Engineer: The target is a PABC domain-containing protein from Mesangiospermae: MDNNNMPLPIGALASNLANTSPEQQRTMLGENLYPLVEKLEVESAAKVTGILLEMDQTEVLHLLASPEALEAKVAEAIDVLRSVAVGGAAEQLASLNLS

The starting binder is a nanobody, numbered sequentially along its chain: EVQLVESGGGVVQPGGSLRLSCAASGFTFSLVSMYWYRQAAGIERELIASITILGSTKYVDSVKGRFTISRDNSENTMYLQMNSLRAEDTGLYYCAKAPPYEFGVPGGEPGVPDVWGQGTLVTVSS

Predicted structure:
Amino acid sequence: MDNNNMPLPIGALASNLANTSPEQQRTMLGENLYPLVEKLEVESAAKVTGILLEMDQTEVLHLLASPEALEAKVAEAIDVLRSVAVGGAAEQLASLNLS
Amino acid sequence: EVQLVESGGGVVQPGGSLRLSCAASGFTFSLVSMYWYRQAAGIERELIASITILGSTKYVDSVKGRFTISRDNSENTMYLQMNSLRAEDTGLYYCAKAPPYEFGVPGGEPGVPDVWGQGTLVTVSS
Repeated sequence: MDNNNMPLPIGALASNLANTSPEQQRTMLGENLYPLVEKLEVESAAKVTGILLEMDQTEVLHLLASPEALEAKVAEAIDVLRSVAVGGAAEQLASLNLS
Repeated sequence: EVQLVESGGGVVQPGGSLRLSCAASGFTFSLVSMYWYRQAAGIERELIASITILGSTKYVDSVKGRFTISRDNSENTMYLQMNSLRAEDTGLYYCAKAPPYEFGVPGGEPGVPDVWGQGTLVTVSS
């Protein structure tokens, strides 16, 4: 598979970020991360990408350059999402009892 | 009924320490980023520390090395350990939470808190 969803090389991406607003920087980083995350976690790619975008820009650029680092960080985010899903029914019942 | 309740404020001498707590309820604490802000008299609220869903932290330069933000997801509580306090640190300290966010989904943009606590007063004076 070609890198059609892979925009500029990491160095060029870093240069393009230098003159953009924090909001635009997050969008640019997210647009680069999302297709890579989707290959690892189809169902929750938007949520996982959002979690990863909270990291420092330097760390996000590292994830874009290192498939092994990205896989580890995606797994960490999925663990957070999975732990909430296991506990959700109990929290929902507690909320109903309080209303 | 999303609530954030701060505690632990008080009067302390310069060089002293305080630990603030922010008890959270009514939302899934582990899935949102959390913030500490402070407000001195006559000044806008200032973001001083943040902690992400995965536990990464950021600080404004004036508190780096002196303040430590942390979270305990099992207790739905965020903390701010404040060491080497200075008179300039006097103010109301607020905890705040981010809205939930998914990349590419409108209405959940990160970086702007959606819920605030009522604040806890920290006074640093001799």

How does it sit?

Analyst: Mostly against helices. In CDR1, Thr28 and Leu31 touch target Val84, and Ser33 hydrogen-bonds to target Glu54. CDR2 covers target Ile51 and Glu54 and forms a salt bridge with Asp56. In CDR3, Glu102 lies against target Ala46 and Lys47, while Phe103 settles between helices. All structures and binding outcomes here are computed predictions, not measurements.

Engineer: The first step is Tyr101 to His, where the tyrosine touches target Gly50. Is this variant predicted to bind more tightly than the start?

Analyst: No; predicted binding is weaker. The variant cannot be placed reliably, so its contacts offer no explanation.

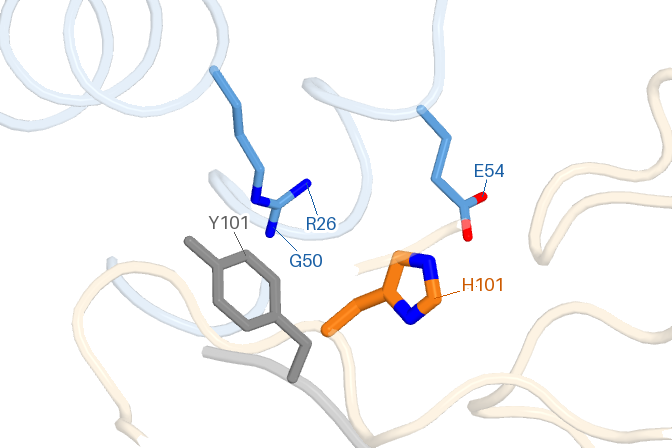
Tyr101 to His near target Arg26, Gly50 and Glu54, with the old side chain gray, the new one orange and target residues blue. In every panel, a dashed line is a polar contact in that particular model; the text counts only contacts that most of the models share.

Engineer: Suppose Ile53 to Lys, Glu102 to Asp and Glu109 to Arg come together. Ile53 touches target Ile51 and Glu54, Glu102 touches Ala46 and Lys47, and Glu109 lies near Glu23. Is a poorer binder expected?

Analyst: Yes, a far poorer one is predicted, with no dependable placement. A charge against target Ile51 may be costly, but no substitution is isolated.

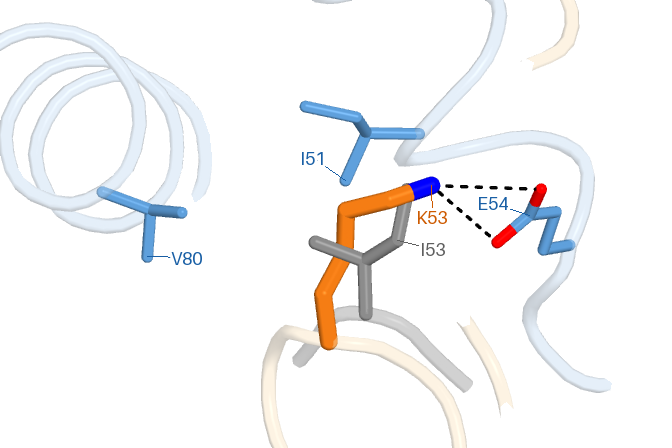
Ile53 to Lys beside target Ile51, Glu54 and Val80.

Engineer: Pro100 has no lasting target contact. Say whether Pro100 to Leu raises predicted binding.

Analyst: It does, and this becomes the running best. Leu100 rests against target Lys47 and Ile51, probably adding nonpolar packing that proline cannot supply. Binder Glu109 also no longer sits near the like charge of target Glu23.

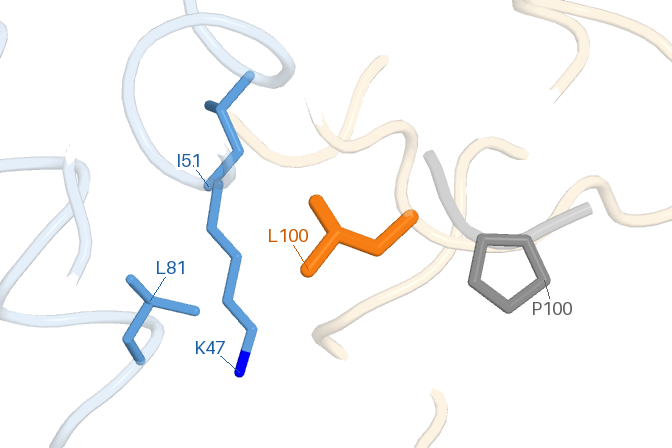
Pro100 to Leu with target Lys47, Ile51 and Leu81.

Engineer: Leu100 to Glu replaces that contact with target Lys47 and Ile51. Is this variant predicted to bind worse than the running best?

Analyst: No, it is modelled as equivalent, and leucine stays. Glu100 only grazes Lys47, and binder Glu109 is again near target Glu23. Attraction to the lysine might offset the lost packing.

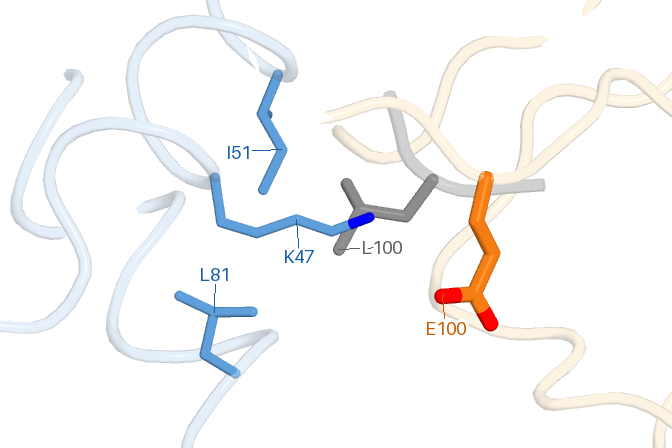
Leu100 to Glu with target Lys47, Ile51 and Leu81.

Engineer: Gly55 makes no regular contact. Does Gly55 to Ser compromise recognition of the target?

Analyst: No, predicted recognition is unaffected, so glycine remains. Ser55 makes no regular contact either. Binder Ser56 gains a hydrogen bond to target Glu59, Lys58 trades its salt bridge for a bond to target Glu54's backbone, and Ile53 loses its backbone bond. These shifts may cancel.

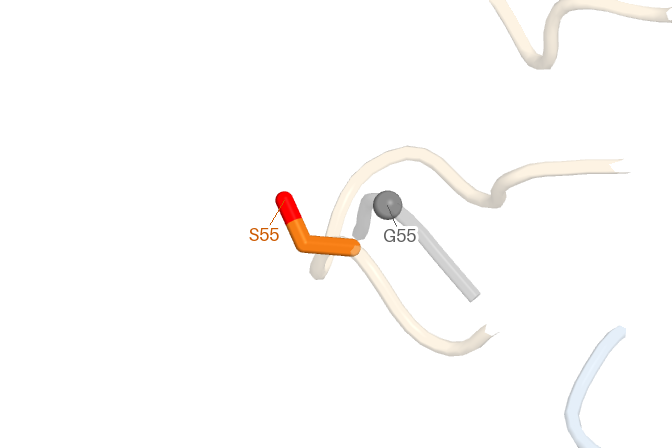
Gly55 to Ser, with no target residue near enough to draw.

Engineer: Glu102 lies against target Ala46 and Lys47. Is the Glu102 to Trp variant going to bind worse?

Analyst: Yes, far worse, by prediction. Trp102 keeps only Lys47, binder Leu100 loses its packing, and Ile53 loses its backbone bond to target Glu54. The bulky ring probably displaces its neighbours.

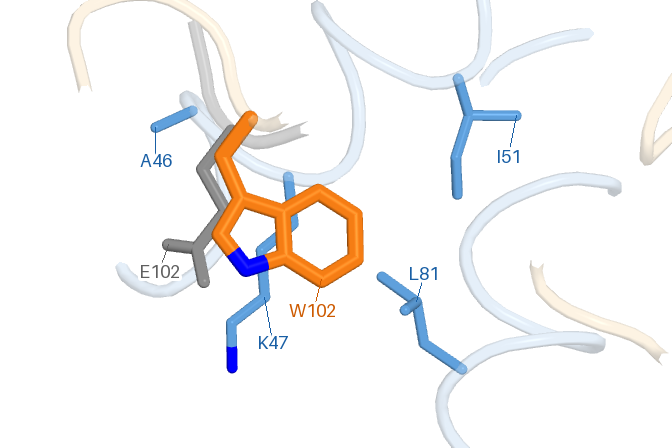
Glu102 to Trp among target Ala46, Lys47, Ile51 and Leu81.

Engineer: Take Lys58 to Arg, Glu102 to Asp and Pro110 to Gln. On the target, Lys58 pairs with Asp56, Glu102 touches Ala46 and Lys47, and Pro110 touches Arg26. Is binding tighter than in the running best?

Analyst: No; it is predicted to be much weaker. Yet those contacts persist, Asp102 adds a salt bridge to target Lys47, and Gln110 hydrogen-bonds to target Arg26 and Glu54. The contacts don't explain the loss.

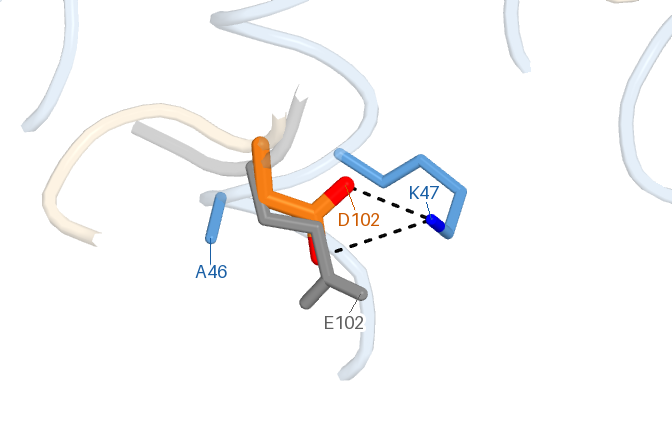
Glu102 to Asp beside target Ala46 and Lys47.

Engineer: Suppose we have Ser30 to Gly, Ser33 to Lys and Gly108 to Tyr. Ser30 brushes target Val80 and Val84, Ser33 bonds to Glu54, and Gly108 has no stable partner. Would the binder be poorer?

Analyst: Yes, a poorer one is expected. Gly30 still brushes both valines, Lys33 touches target Glu54 without the hydrogen bond, and Tyr108 finds no partner. Binder Leu100 loses its packing, which may matter, though the responsible substitution is unclear.

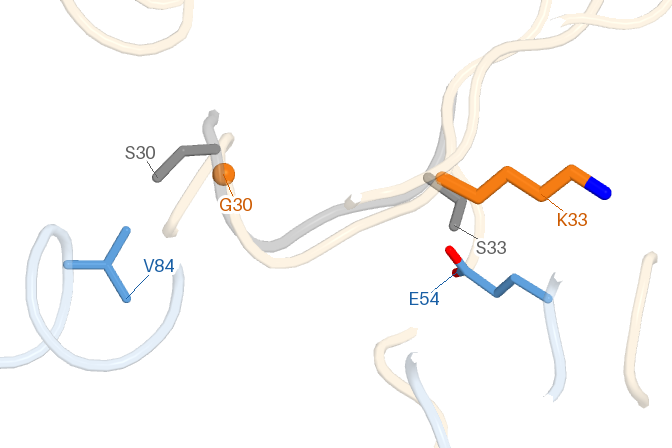
Ser30 to Gly and Ser33 to Lys with target Glu54 and Val84.

Engineer: Now Ser33 to Tyr, Leu54 to Arg and Glu102 to Tyr. On the target, Ser33 meets Glu54, Leu54 meets Ile51, Glu76 and Ala77, and Glu102 meets Ala46 and Lys47. Say whether this raises binding.

Analyst: It doesn't; it sharply lowers predicted binding and leaves the placement uncertain. Larger side chains at these contact sites may crowd the interface, but none can be singled out.

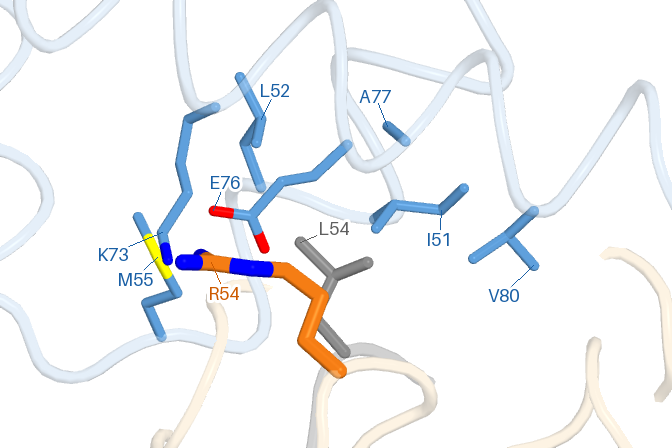
Leu54 to Arg, laid onto the earlier design's pose, near target Ile51, Lys73, Glu76 and Ala77.

Engineer: In the running best, Tyr101 leans on target Arg26. Is the Tyr101 to Gln variant worse at binding?

Analyst: No, it is predicted to be better, and it is carried forward. Gln101 makes a backbone hydrogen bond to Arg26, and binder Leu100 now also reaches target Gly50. A flexible side chain may let the loop settle better than a tyrosine or histidine ring does.

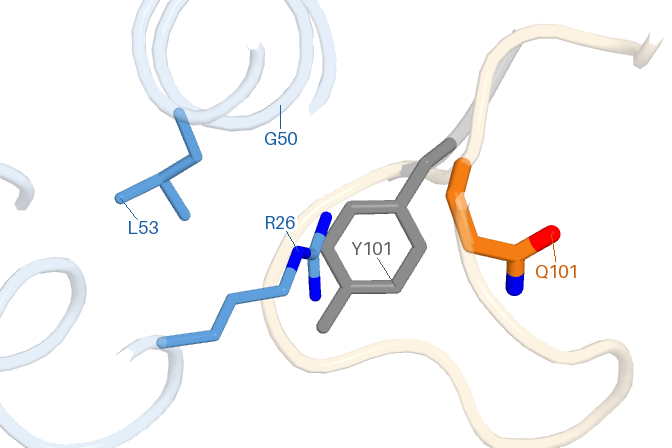
Tyr101 to Gln with target Arg26, Gly50 and Leu53.

Engineer: Phe103 sits among target Gly30, Glu31, Tyr34, Thr49 and Leu53, bonding backbone to backbone with Ala46. Does Phe103 to Met compromise recognition?

Analyst: Yes, predicted recognition is severely compromised, and no trustworthy arrangement emerges. Methionine is hydrophobic, but probably cannot stand in for a flat, rigid ring.

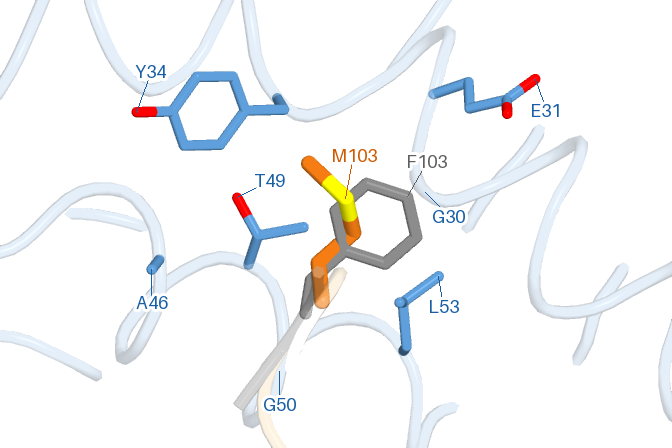
Phe103 to Met among target Gly30, Tyr34, Thr49 and Leu53.

Engineer: With Phe103 in that same pocket, is the Phe103 to Trp variant going to bind worse?

Analyst: No, about equally in the prediction, so phenylalanine stays. Trp103 keeps those contacts and adds packing against target Thr27 and Ala46. The site seems to accept a larger aromatic ring without rewarding it.

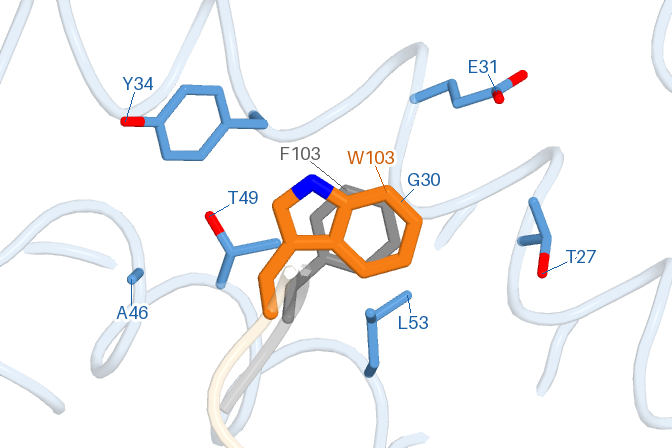
Phe103 to Trp among target Thr27, Tyr34, Ala46 and Leu53.

Engineer: And Phe103 to Leu, replacing the same ring contacts? Does that variant bind more tightly than the running best?

Analyst: No; computed binding is far weaker, without a reliable placement. Alongside methionine and tryptophan, this suggests the pocket needs an aromatic ring.

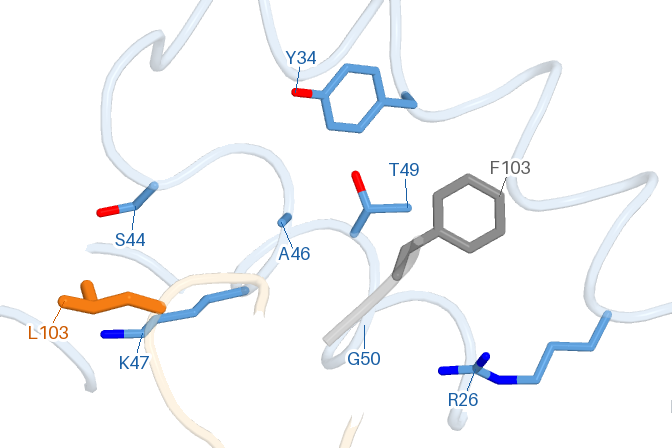
Phe103 to Leu, laid onto the earlier design's pose, near target Tyr34, Ala46 and Thr49.

Engineer: Leu100 now touches target Lys47, Gly50 and Ile51. Suppose Leu100 to Asp were present. Would the binder be poorer?

Analyst: Yes, far poorer, as modelled. Asp100 holds no contact, and binder Gln101 loses its bond to target Arg26. Glutamate is tolerated in the earlier background, so aspartate may be too short to compensate for the lost packing.

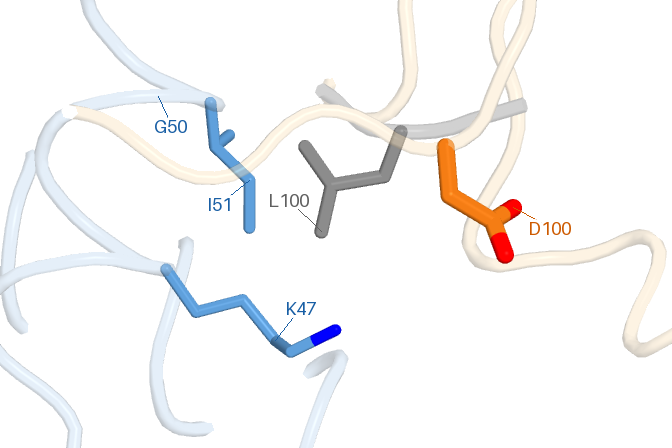
Leu100 to Asp with target Lys47, Gly50 and Ile51.

Engineer: Lys58 forms the salt bridge with target Asp56. Say whether Lys58 to Asn raises binding.

Analyst: It doesn't; predicted binding is flat, and lysine stays. Asn58 loses touch with the target, suggesting the bridge contributes little, as is common for charges exposed to water.

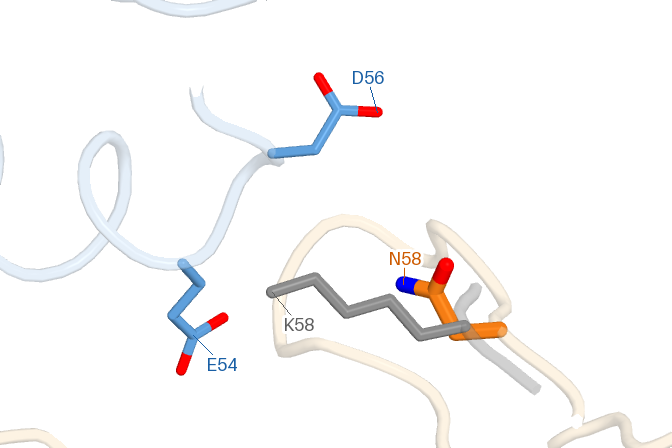
Lys58 to Asn near target Glu54 and Asp56.

Engineer: Ser33 hydrogen-bonds to target Glu54. Is the Ser33 to Trp variant worse at binding than the running best?

Analyst: Yes, it is predicted to be worse. Trp33 lies against Glu54 without that bond, and a large ring is probably a poor partner for the carboxylate.

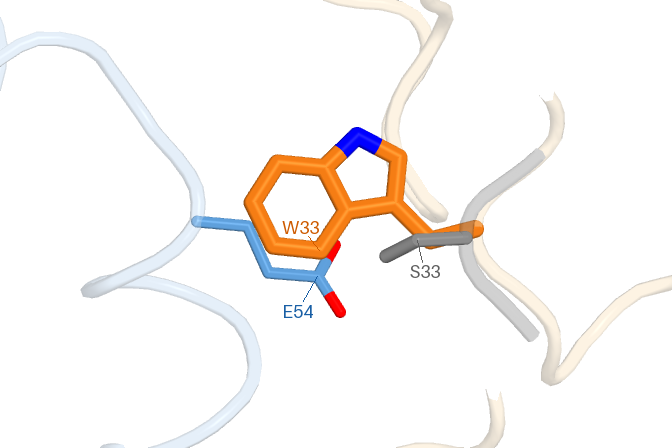
Ser33 to Trp beside target Glu54.

Engineer: Consider Leu100 to Pro, Gln101 to Tyr and Val112 to Asp. Leu100 touches target Lys47, Gly50 and Ile51, Gln101 bonds to Arg26, and Val112 has no consistent contact. Is recognition compromised?

Analyst: Yes, heavily, by prediction. Pro100 and Asp112 hold no contacts, while Tyr101 touches target Arg26, Gly50 and Leu53. Undoing both earlier gains likely accounts for much of this; the share due to Asp112 is unknown.

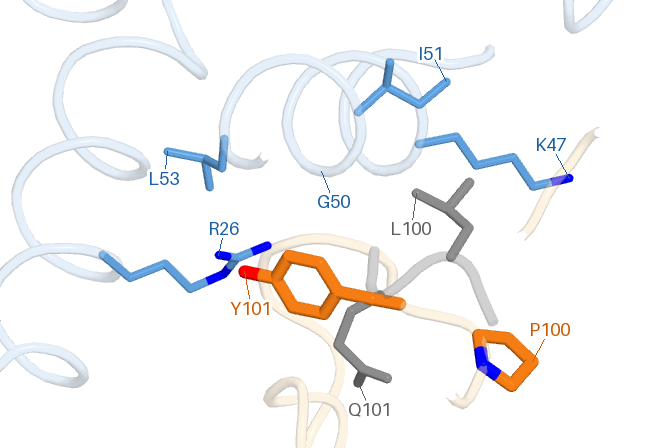
Gln101 to Tyr and Leu100 to Pro with target Arg26, Lys47, Gly50, Ile51 and Leu53.

Engineer: Ser33 to Tyr, alone this time, replaces the serine bonded to target Glu54. Is it going to bind worse?

Analyst: Yes, much worse in the prediction. Tyr33 touches Glu54, but binder Ile53 loses both its packing and its bond there, and Leu100 loses target Gly50. The ring seems to disturb neighbouring contacts more than tryptophan does.

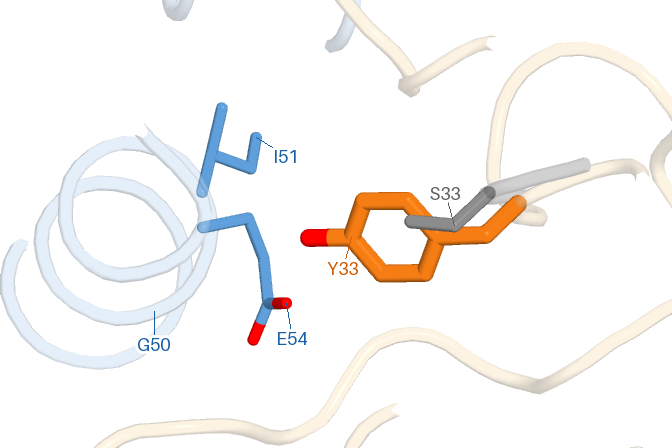
Ser33 to Tyr with target Gly50, Ile51 and Glu54.

Engineer: Take Ser30 to Gly, Val32 to Asn and Ser33 to Lys. Ser30 skims target Val80 and Val84, Val32 has no lasting contact, and Ser33 bonds to target Glu54. Does this variant bind more tightly than the running best?

Analyst: Yes, it is predicted to bind more tightly, and all three are kept. Gly30 skims only Val80, Asn32 has no partner, and Lys33 rests against Glu54, perhaps helped by opposite charges. The glycine and lysine also appear in the poorer variant carrying Tyr101 and Tyr108, so context seems to matter and no single substitution earns the credit.

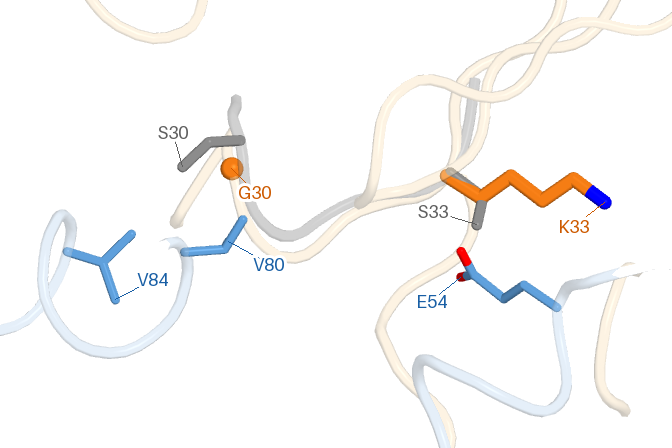
Ser30 to Gly and Ser33 to Lys with target Glu54, Val80 and Val84.

Engineer: Which design is best overall?

Analyst: That one, carrying Ser30 to Gly, Val32 to Asn, Ser33 to Lys, Pro100 to Leu and Tyr101 to Gln. Its interface is confidently modelled, and its predicted binding is far better than the start's: EVQLVESGGGVVQPGGSLRLSCAASGFTFGLNKMYWYRQAAGIERELIASITILGSTKYVDSVKGRFTISRDNSENTMYLQMNSLRAEDTGLYYCAKAPLQEFGVPGGEPGVPDVWGQGTLVTVSS

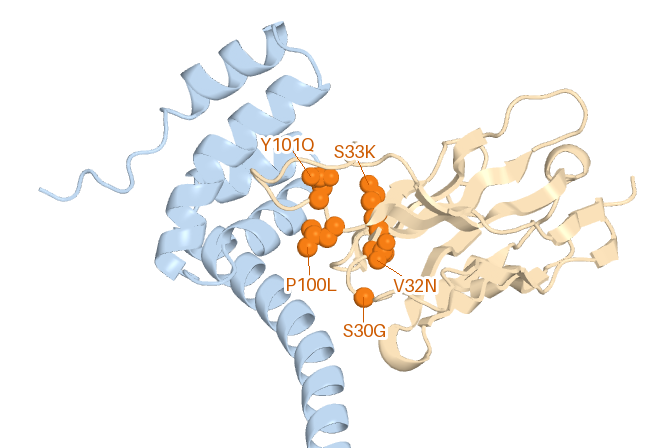
The final complex, with the target pale blue, the binder pale orange and side chains that differ from the start as orange spheres.

Engineer: What does this target want from a binder?

Analyst: The predictions favor an aromatic ring, Phe or Trp, at binder position 103, between target Tyr34 and Leu53. They favor Leu100 against target Lys47 and Ile51, though Glu is tolerated, and Gln101 beside target Arg26. They also favor keeping Glu102: every variant replacing it fares far worse, although only Trp is tested alone.

Nonpolar Ile53 and Leu54 cover target Ile51 and seem worth keeping, on the evidence of combined substitutions only. Facing target Glu54, position 33 suits Ser or, in some combinations, Lys, while the Lys58 salt bridge appears dispensable. The predictions argue against aromatic rings at 33, Pro or Asp at 100, His at 101, Trp at 102, and Met or Leu at 103.